# A minibinder for a PadR-like regulator

The target is a PadR-like family transcriptional regulator from Streptomyces, possibly just one domain of it. The site is a broad, mostly helical surface that also takes in strands and loops, mixing nonpolar patches with charged side chains.

Target sequence: MSIVEGRLAKLADTGLITVAEEGPRGRKVYEITEEGRVELRRWMIDVAPRPRRDDLILRVFFLNAVSPEEARAFLSRIAEAASERHEELRELHDRIDWSDDALSVYGALALDWGLRLEAMQREWADWARTKLRDQT

The starting binder, 80 residues long: GILDEVYDYFENIMDEGFEEANFEPETEDDKKYLRALLFLYILSYKYVANLVKNGASDKEIEKAVDIFAVMMKVALAQLR

Co-folded model of the target and the binder:
Amino acid sequence: MSIVEGRLAKLADTGLITVAEEGPRGRKVYEITEEGRVELRRWMIDVAPRPRRDDLILRVFFLNAVSPEEARAFLSRIAEAASERHEELRELHDRIDWSDDALSVYGALALDWGLRLEAMQREWADWARTKLRDQT
Amino acid sequence: GILDEVYDYFENIMDEGFEEANFEPETEDDKKYLRALLFLYILSYKYVANLVKNGASDKEIEKAVDIFAVMMKVALAQLR
């Protein structure tokens, strides 16, 4: 069973979404209920100042608890993953025929955020690896 | 059909994102973010389904699909 399908079913139990259609093979198409729309608007207005938790910096503090080889491998995985995600977004950017419509405007904001995030992670991880290259 | 392909595509994006993040909501803020992400998923499919029903060109449909894919991928990245 798909992860997203299980999460949608759980959310439906709260009454914020409901099944609008059932398709072949038990496929379900959901819609947002009136209560769900109220909750979405509340979430948009009630902006929390807290950023998402990111445990990367704590892991960096503890890199000396593993071998230098293990530390470099960790940094290489970060750089490689960020590079792959960056390339996926760039391919979508190049494929999309951007215009002045609302979907393009908000999509471009999301895309720019994503590209900057992945580029920063790759650049930082590559730099960090060079700082560990001479360690024994 | 085209809508079946879109459904599978969006479902795969969401499942891959959840798997990569190994995400389980822990706080109320996590639960609210997951809820908003699921709303995006639902509305993305509805938007594309309406384009198809209204006779939009293949190019218009592909554009919307690609933009929603961007939005989902970027929103899923916040779970990492």

All structures and effects on binding here come from computation, not experiment. Each variant is built on the best design so far and compared with it. Edited residues always belong to the binder, and the residues they contact belong to the target.

## The second and third helices

What happens with glutamate in place of Leu34, methionine in place of Ala36 and glutamate in place of Met71? The original residues rest against the target's Arg7, Trp43 and Tyr106, respectively. This variant is predicted to strengthen binding and becomes the best design so far. Glu34 forms a salt bridge with Arg7, Met36 adds contact with Glu39 and Leu40, and Glu71 only grazes the target. Charge pairing and fuller packing may both help.

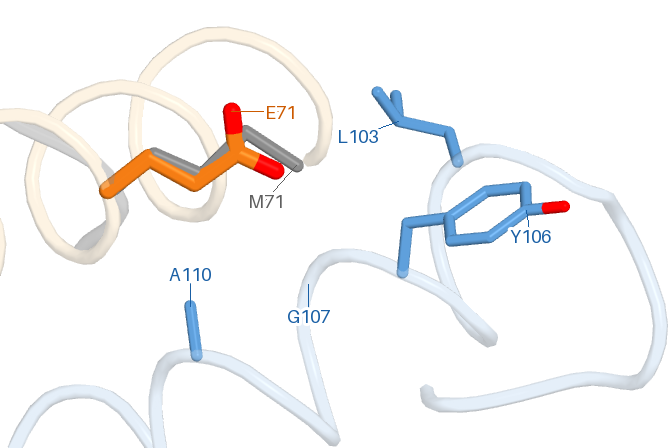
Glutamate in place of Met71 near target Tyr106, Gly107 and Ala110, with the old side chain gray, the new orange and target residues blue. Dashes in these pictures mark polar contacts in a single prediction; the description keeps to bonds found in a majority of the models.

What about phenylalanine in place of Met14, arginine in place of Lys63 and leucine in place of Asp66? Met14, on helix 1, touches Val4, Lys63 binds the polar stretch around Asp101, and Asp66 pairs with Arg95 beside Leu92 and Ile96. The edits are expected to enhance affinity, and all are carried forward. Phe14 and Arg63 keep the Val4 and Asp101 contacts. Leu66 trades a salt bridge for nonpolar packing, which may suit its greasy neighbors.

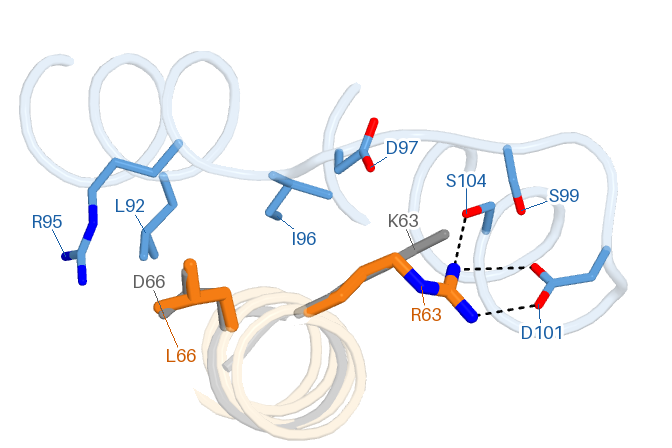
Arginine in place of Lys63 and leucine in place of Asp66, with target Leu92, Arg95, Ile96 and Asp101.

How does the binder fare with phenylalanine in place of Glu19, methionine in place of Arg63 and isoleucine in place of Val70? Glu19 brushes Ile3, Arg63 pairs with Asp101, and Val70 sits against Leu92 and Leu111. Predicted binding hardly moves, so the variant is set aside. Phe19 stays peripheral, Met63 packs against Ile96 and Asp97, and Ile70 also reaches Trp98. Added packing may offset the lost salt bridge.

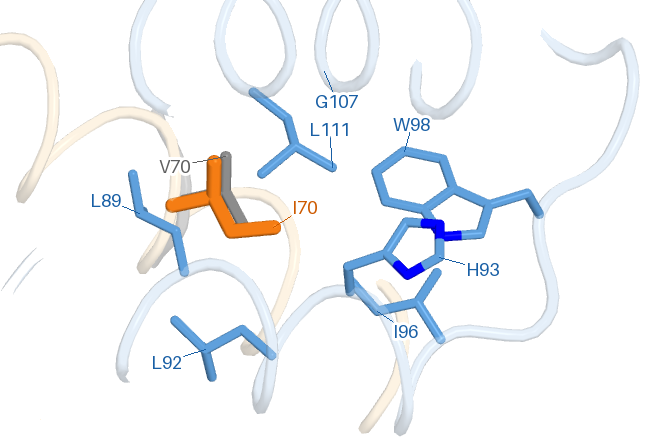
Isoleucine in place of Val70, with target Leu92, Trp98 and Leu111.

What comes of alanine in place of Met36 and phenylalanine in place of Tyr41? On helix 2, Met36 spans Glu39, Leu40 and Trp43, while Tyr41 covers Val4 and Leu8. Expected affinity stays level, and neither edit is kept. Ala36 touches only Trp43, and Phe41 retains both partners. Neither the methionine's reach nor the tyrosine's hydroxyl seems essential.

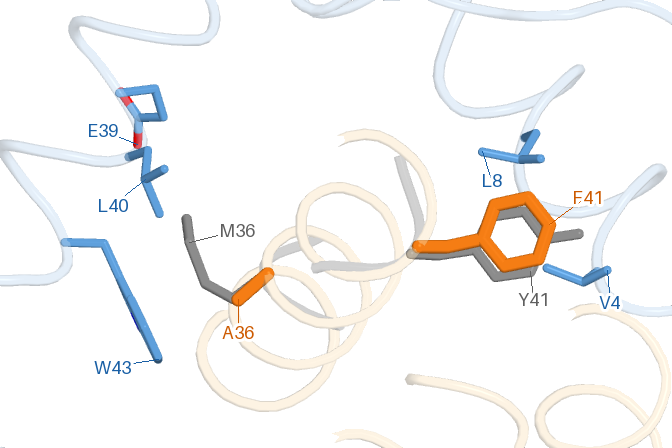
Alanine in place of Met36 and phenylalanine in place of Tyr41, with target Val4, Leu8, Leu40 and Trp43.

## The nonpolar patches and their edges

What is the effect of serine in place of Leu38 and tryptophan in place of Leu66? Leu38 lies against Arg7, Leu8 and Leu11, and Leu66 against Leu92, Arg95 and Ile96. The pair is predicted to weaken binding and is dropped. Ser38 scarcely reaches the target's leucines, while Trp66 finds no new partners. Lost nonpolar packing at 38 is a likely cause, though the tryptophan's bulk could contribute.

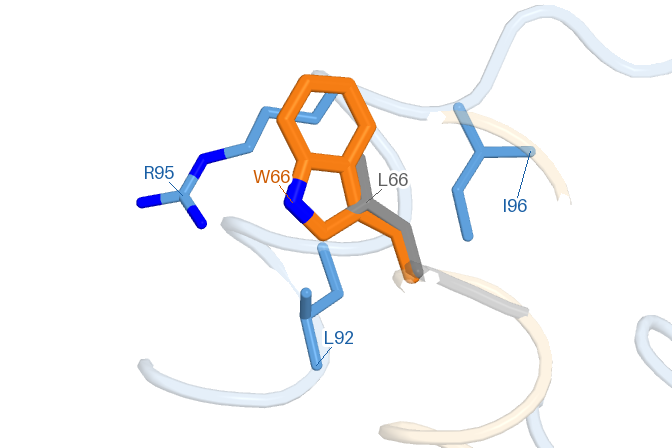
Tryptophan in place of Leu66, with target Leu92, Arg95 and Ile96.

How about lysine in place of Met36, arginine in place of Tyr45 and valine in place of Ile67? Met36 lies by Leu40 and Trp43, Tyr45 covers Val29, and Ile67 meets Ile96, Trp98 and Leu103. These edits are expected to reduce affinity and are discarded. Lys36 and Arg45 gain salt bridges to Glu39 and Glu5, but the contacts with Val29 and Trp98 disappear. The new charge pairs apparently cannot make up for that packing.

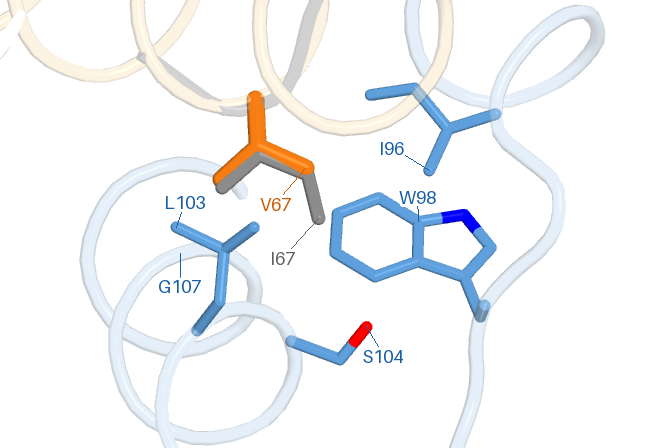
Valine in place of Ile67, with target Ile96, Trp98 and Leu103.

What follows from phenylalanine in place of Tyr41, isoleucine in place of Arg63 and threonine in place of Val70? Tyr41 touches Val4 and Leu8, Arg63 binds Asp101 and Ser104, and Val70 contacts Leu92 and Leu111. The variant is predicted to weaken binding sharply and is abandoned. Phe41 packs as before, Ile63 touches only Asp97, and Thr70 loses Leu92. Since earlier edits at 41 and 63 were tolerated, suspicion falls on threonine's polar hydroxyl among leucines, though no variant isolates it.

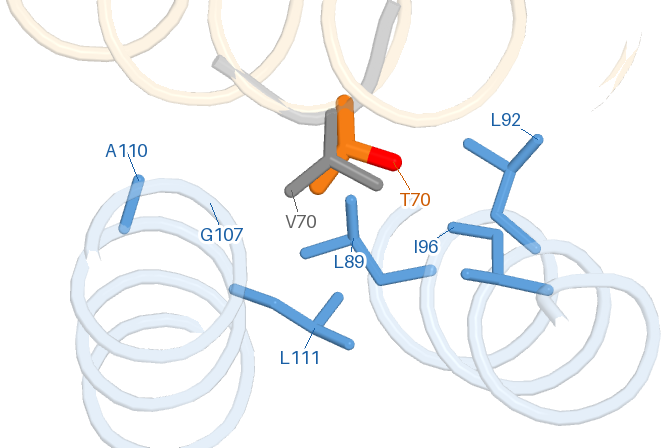
Threonine in place of Val70, with target Leu89, Leu92 and Leu111.

What do tyrosine in place of Asp15, glutamine in place of Asp29 and leucine in place of Phe39 do? Asp15 hydrogen-bonds to the backbone of Ile3 and Val4, Asp29 pairs with Arg50, and Phe39 contacts Leu16, Ile17, Ile32, Gly36 and Leu40. A large fall in affinity is expected, so none is kept. Tyr15 loses the hydrogen bonds, Gln29 loses the salt bridge, and Leu39 reaches only Ile32. The polar losses may be costly, as aspartate suits both backbone amides and arginine, but the edits cannot be separated.

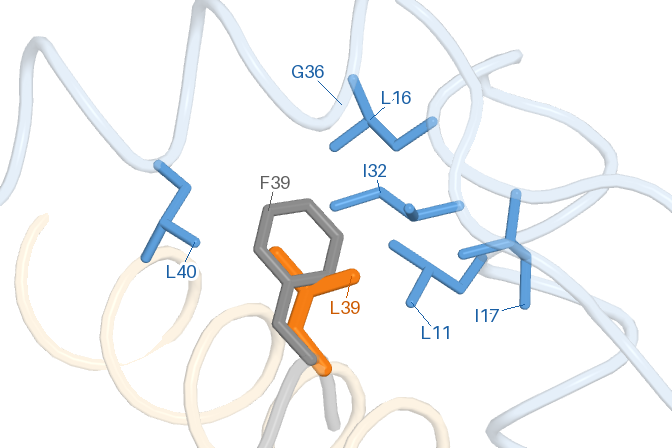
Leucine in place of Phe39, with target Leu16, Ile17, Ile32 and Leu40.

What changes with phenylalanine in place of Ile67 and isoleucine in place of Val74? On helix 3, Ile67 meets Ile96, Trp98 and Leu103, and Val74 meets Leu89 and Gly114. Binding is predicted to weaken, and the best design so far stands. Phe67 adds Ser104 and Gly107, and Ile74 adds Ala110. These gains do not explain the result, though larger side chains may crowd a snug surface.

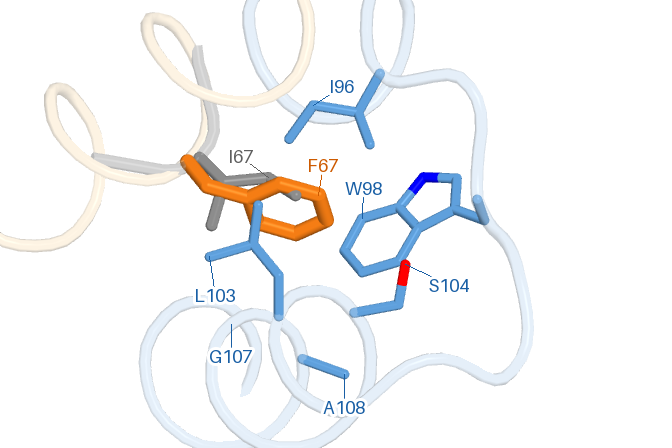
Phenylalanine in place of Ile67, with target Trp98, Leu103, Ser104 and Gly107.

And valine in place of Asp15, aspartate in place of Glu34 and leucine in place of Phe39? Asp15 holds the backbone of Ile3 and Val4, Glu34 pairs with Arg7, and Phe39 fills the patch around Ile32. This combination is expected to reduce affinity and goes no further. Asp34 preserves the salt bridge, but Val15 makes only glancing contact and Leu39 again touches just Ile32. Both variants lacking Asp15 also loosen helix 1's packing near the target's N-terminus, suggesting that it anchors this region.

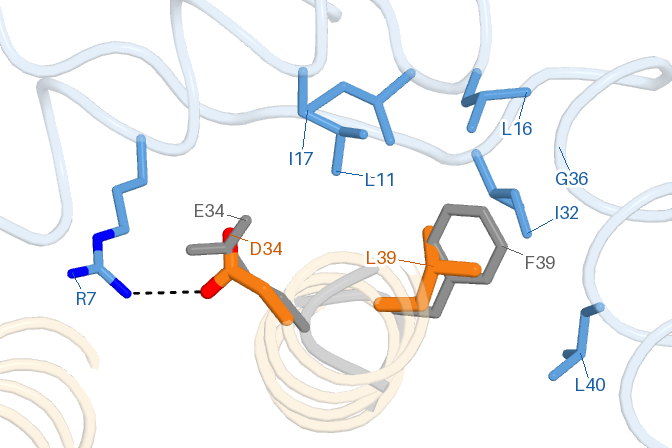
Leucine in place of Phe39 and aspartate in place of Glu34, with target Arg7, Ile17 and Ile32.

## The charged rim and nearby packing

What results from glutamate in place of Arg63 and aspartate in place of Gln78? Arg63 pairs with Asp101, while Gln78 lightly touches Arg52, Trp113 and Leu117. Predicted binding is essentially unchanged, and the edits are not adopted. Glu63 sits near the like-charged Asp97, while Asp78 forms a salt bridge with Arg52. The effects may cancel, or both may be small.

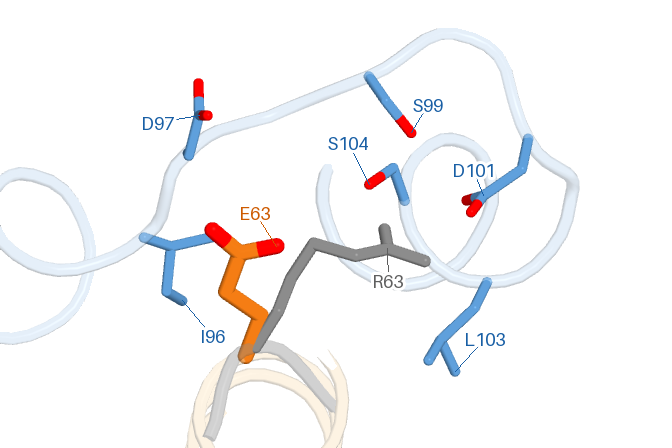
Glutamate in place of Arg63, with target Asp97, Asp101 and Ser104.

How do tyrosine in place of Glu62, glutamate in place of Arg63 and leucine in place of Phe68 fare? Glu62 pairs with Arg95, Arg63 with Asp101, and Phe68 rests on Leu103. Together they are predicted to weaken binding and are left behind. Tyr62 has no lasting target contact, Glu63 hydrogen-bonds to the Asp97 backbone, and Leu68 still touches Leu103. Because the previous variant tolerated Glu63, the lost Arg95 bridge or the smaller residue at 68 seems the likelier cause.

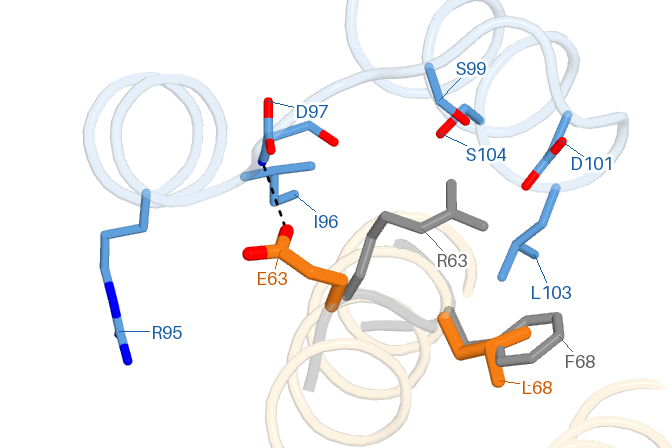
Glutamate in place of Arg63 and leucine in place of Phe68, with target Asp97, Asp101 and Leu103.

What about glutamate in place of both Lys32 and Lys46? On helix 2, Lys32 leans on Trp43, and Lys46 has no consistent partner. The variant is expected to enhance affinity and becomes the best design so far. Glu32 forms a salt bridge with Arg42 and a hydrogen bond with Trp43, despite the target's nearby Glu39. These bonds probably contribute, although Glu46, still unpaired, could help through overall charge.

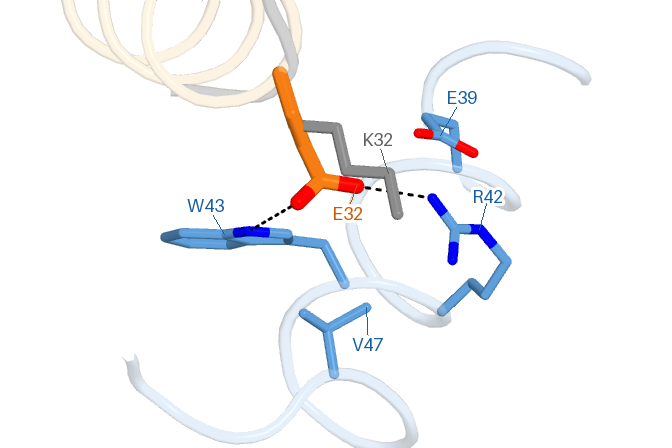
Glutamate in place of Lys32, with target Glu39, Arg42 and Trp43.

What happens with tryptophan in place of Asp4, lysine in place of Arg35 and leucine in place of Phe39? Asp4 pairs with Arg27, Arg35 touches Leu11 and pairs with Glu39, and Phe39 covers the Ile32 patch. Expected affinity is about the same, so the variant is set aside. Trp4 spreads over Gly23, Pro24, Arg27 and Val29, Lys35 keeps the bridge and adds Leu16, and Leu39 reaches only Ile32. Either new packing compensates, or Phe39 matters less than its contacts suggest.

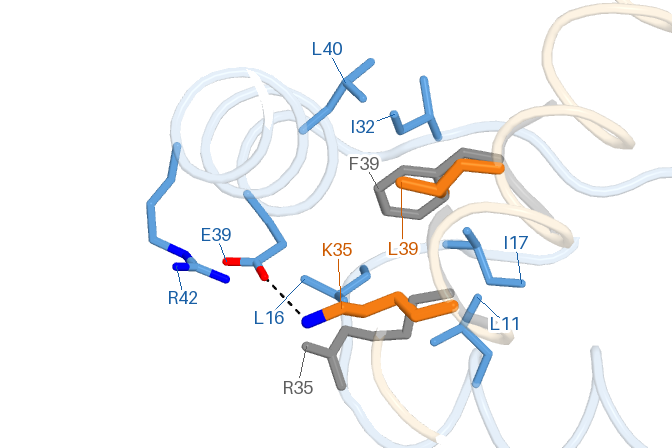
Leucine in place of Phe39 and lysine in place of Arg35, with target Leu16, Ile32 and Glu39.

What comes of threonine in place of Glu34 and glutamate in place of Ala77? Glu34 pairs with Arg7, and Ala77 just reaches Glu118. No clear change in binding is predicted, and neither edit is retained. Thr34 gives up its salt bridge, while Glu77 gains one with Arg85 but lies near the like-charged Glu118. The trade appears roughly even.

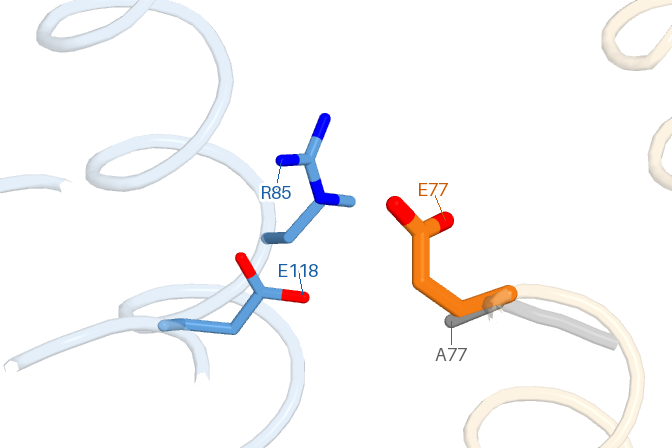
Glutamate in place of Ala77, with target Arg85 and Glu118.

What is the effect of arginine in place of Glu32, alanine in place of Met36 and aspartate in place of Leu66? Glu32 bonds with Arg42 and Trp43, Met36 touches Leu40 and Trp43, and Leu66 lies against Arg95 and Ile96. The edits are expected to reduce affinity and are dropped. Arg32 and Ala36 merely pack against Trp43, while Asp66 regains the Arg95 bridge. With Ala36 tolerated earlier, losing Glu32's bonds or Leu66's nonpolar surface is the likelier explanation.

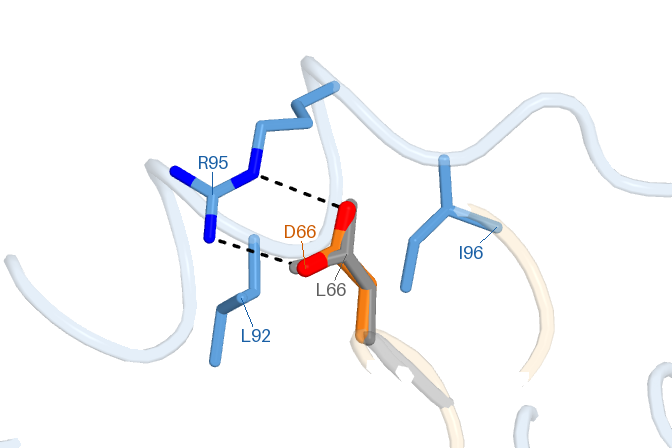
Aspartate in place of Leu66, with target Leu92, Arg95 and Ile96.

## The whole interface

The best design overall carries Phe14, Glu32, Glu34, Met36, Glu46, Arg63, Leu66 and Glu71. It is predicted to bind far more strongly than the starting design, with a confidently modelled interface.

Its sequence: GILDEVYDYFENIFDEGFEEANFEPETEDDKEYERMLLFLYILSYEYVANLVKNGASDKEIERAVLIFAVEMKVALAQLR

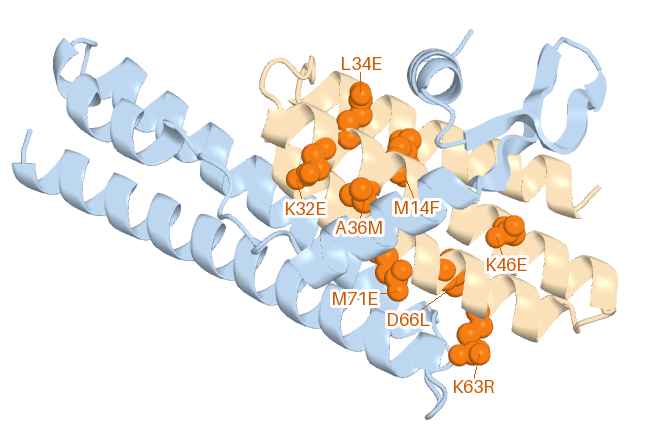
The final complex, with the target pale blue, the binder pale orange and side chains that differ from the start as orange spheres.

Because edits came in groups, preferences at single positions are inferences. The predictions favor nonpolar binder residues on the target's greasy patches: leucine at 38 against Leu8 and Leu11, aromatics at 41 and 45 against Val4 and Val29, and medium aliphatic side chains at 66, 67, 70 and 74 along the surface from Leu89 to Gly114. Phenylalanine at 39 packs widely, though leucine can be tolerated alongside other edits.

Around these patches, the predictions favor aspartate at binder position 15 for the backbone of Ile3 and Val4, and acidic residues at 29, 32 and 62 facing the target's Arg50, Arg42 and Arg95. Binder positions 34, 36 and 63 appear more forgiving. They disfavor polar residues at 38 and 70, extra bulk at 67 and 74 together, and new salt bridges gained at the expense of nonpolar packing at 45 and 67.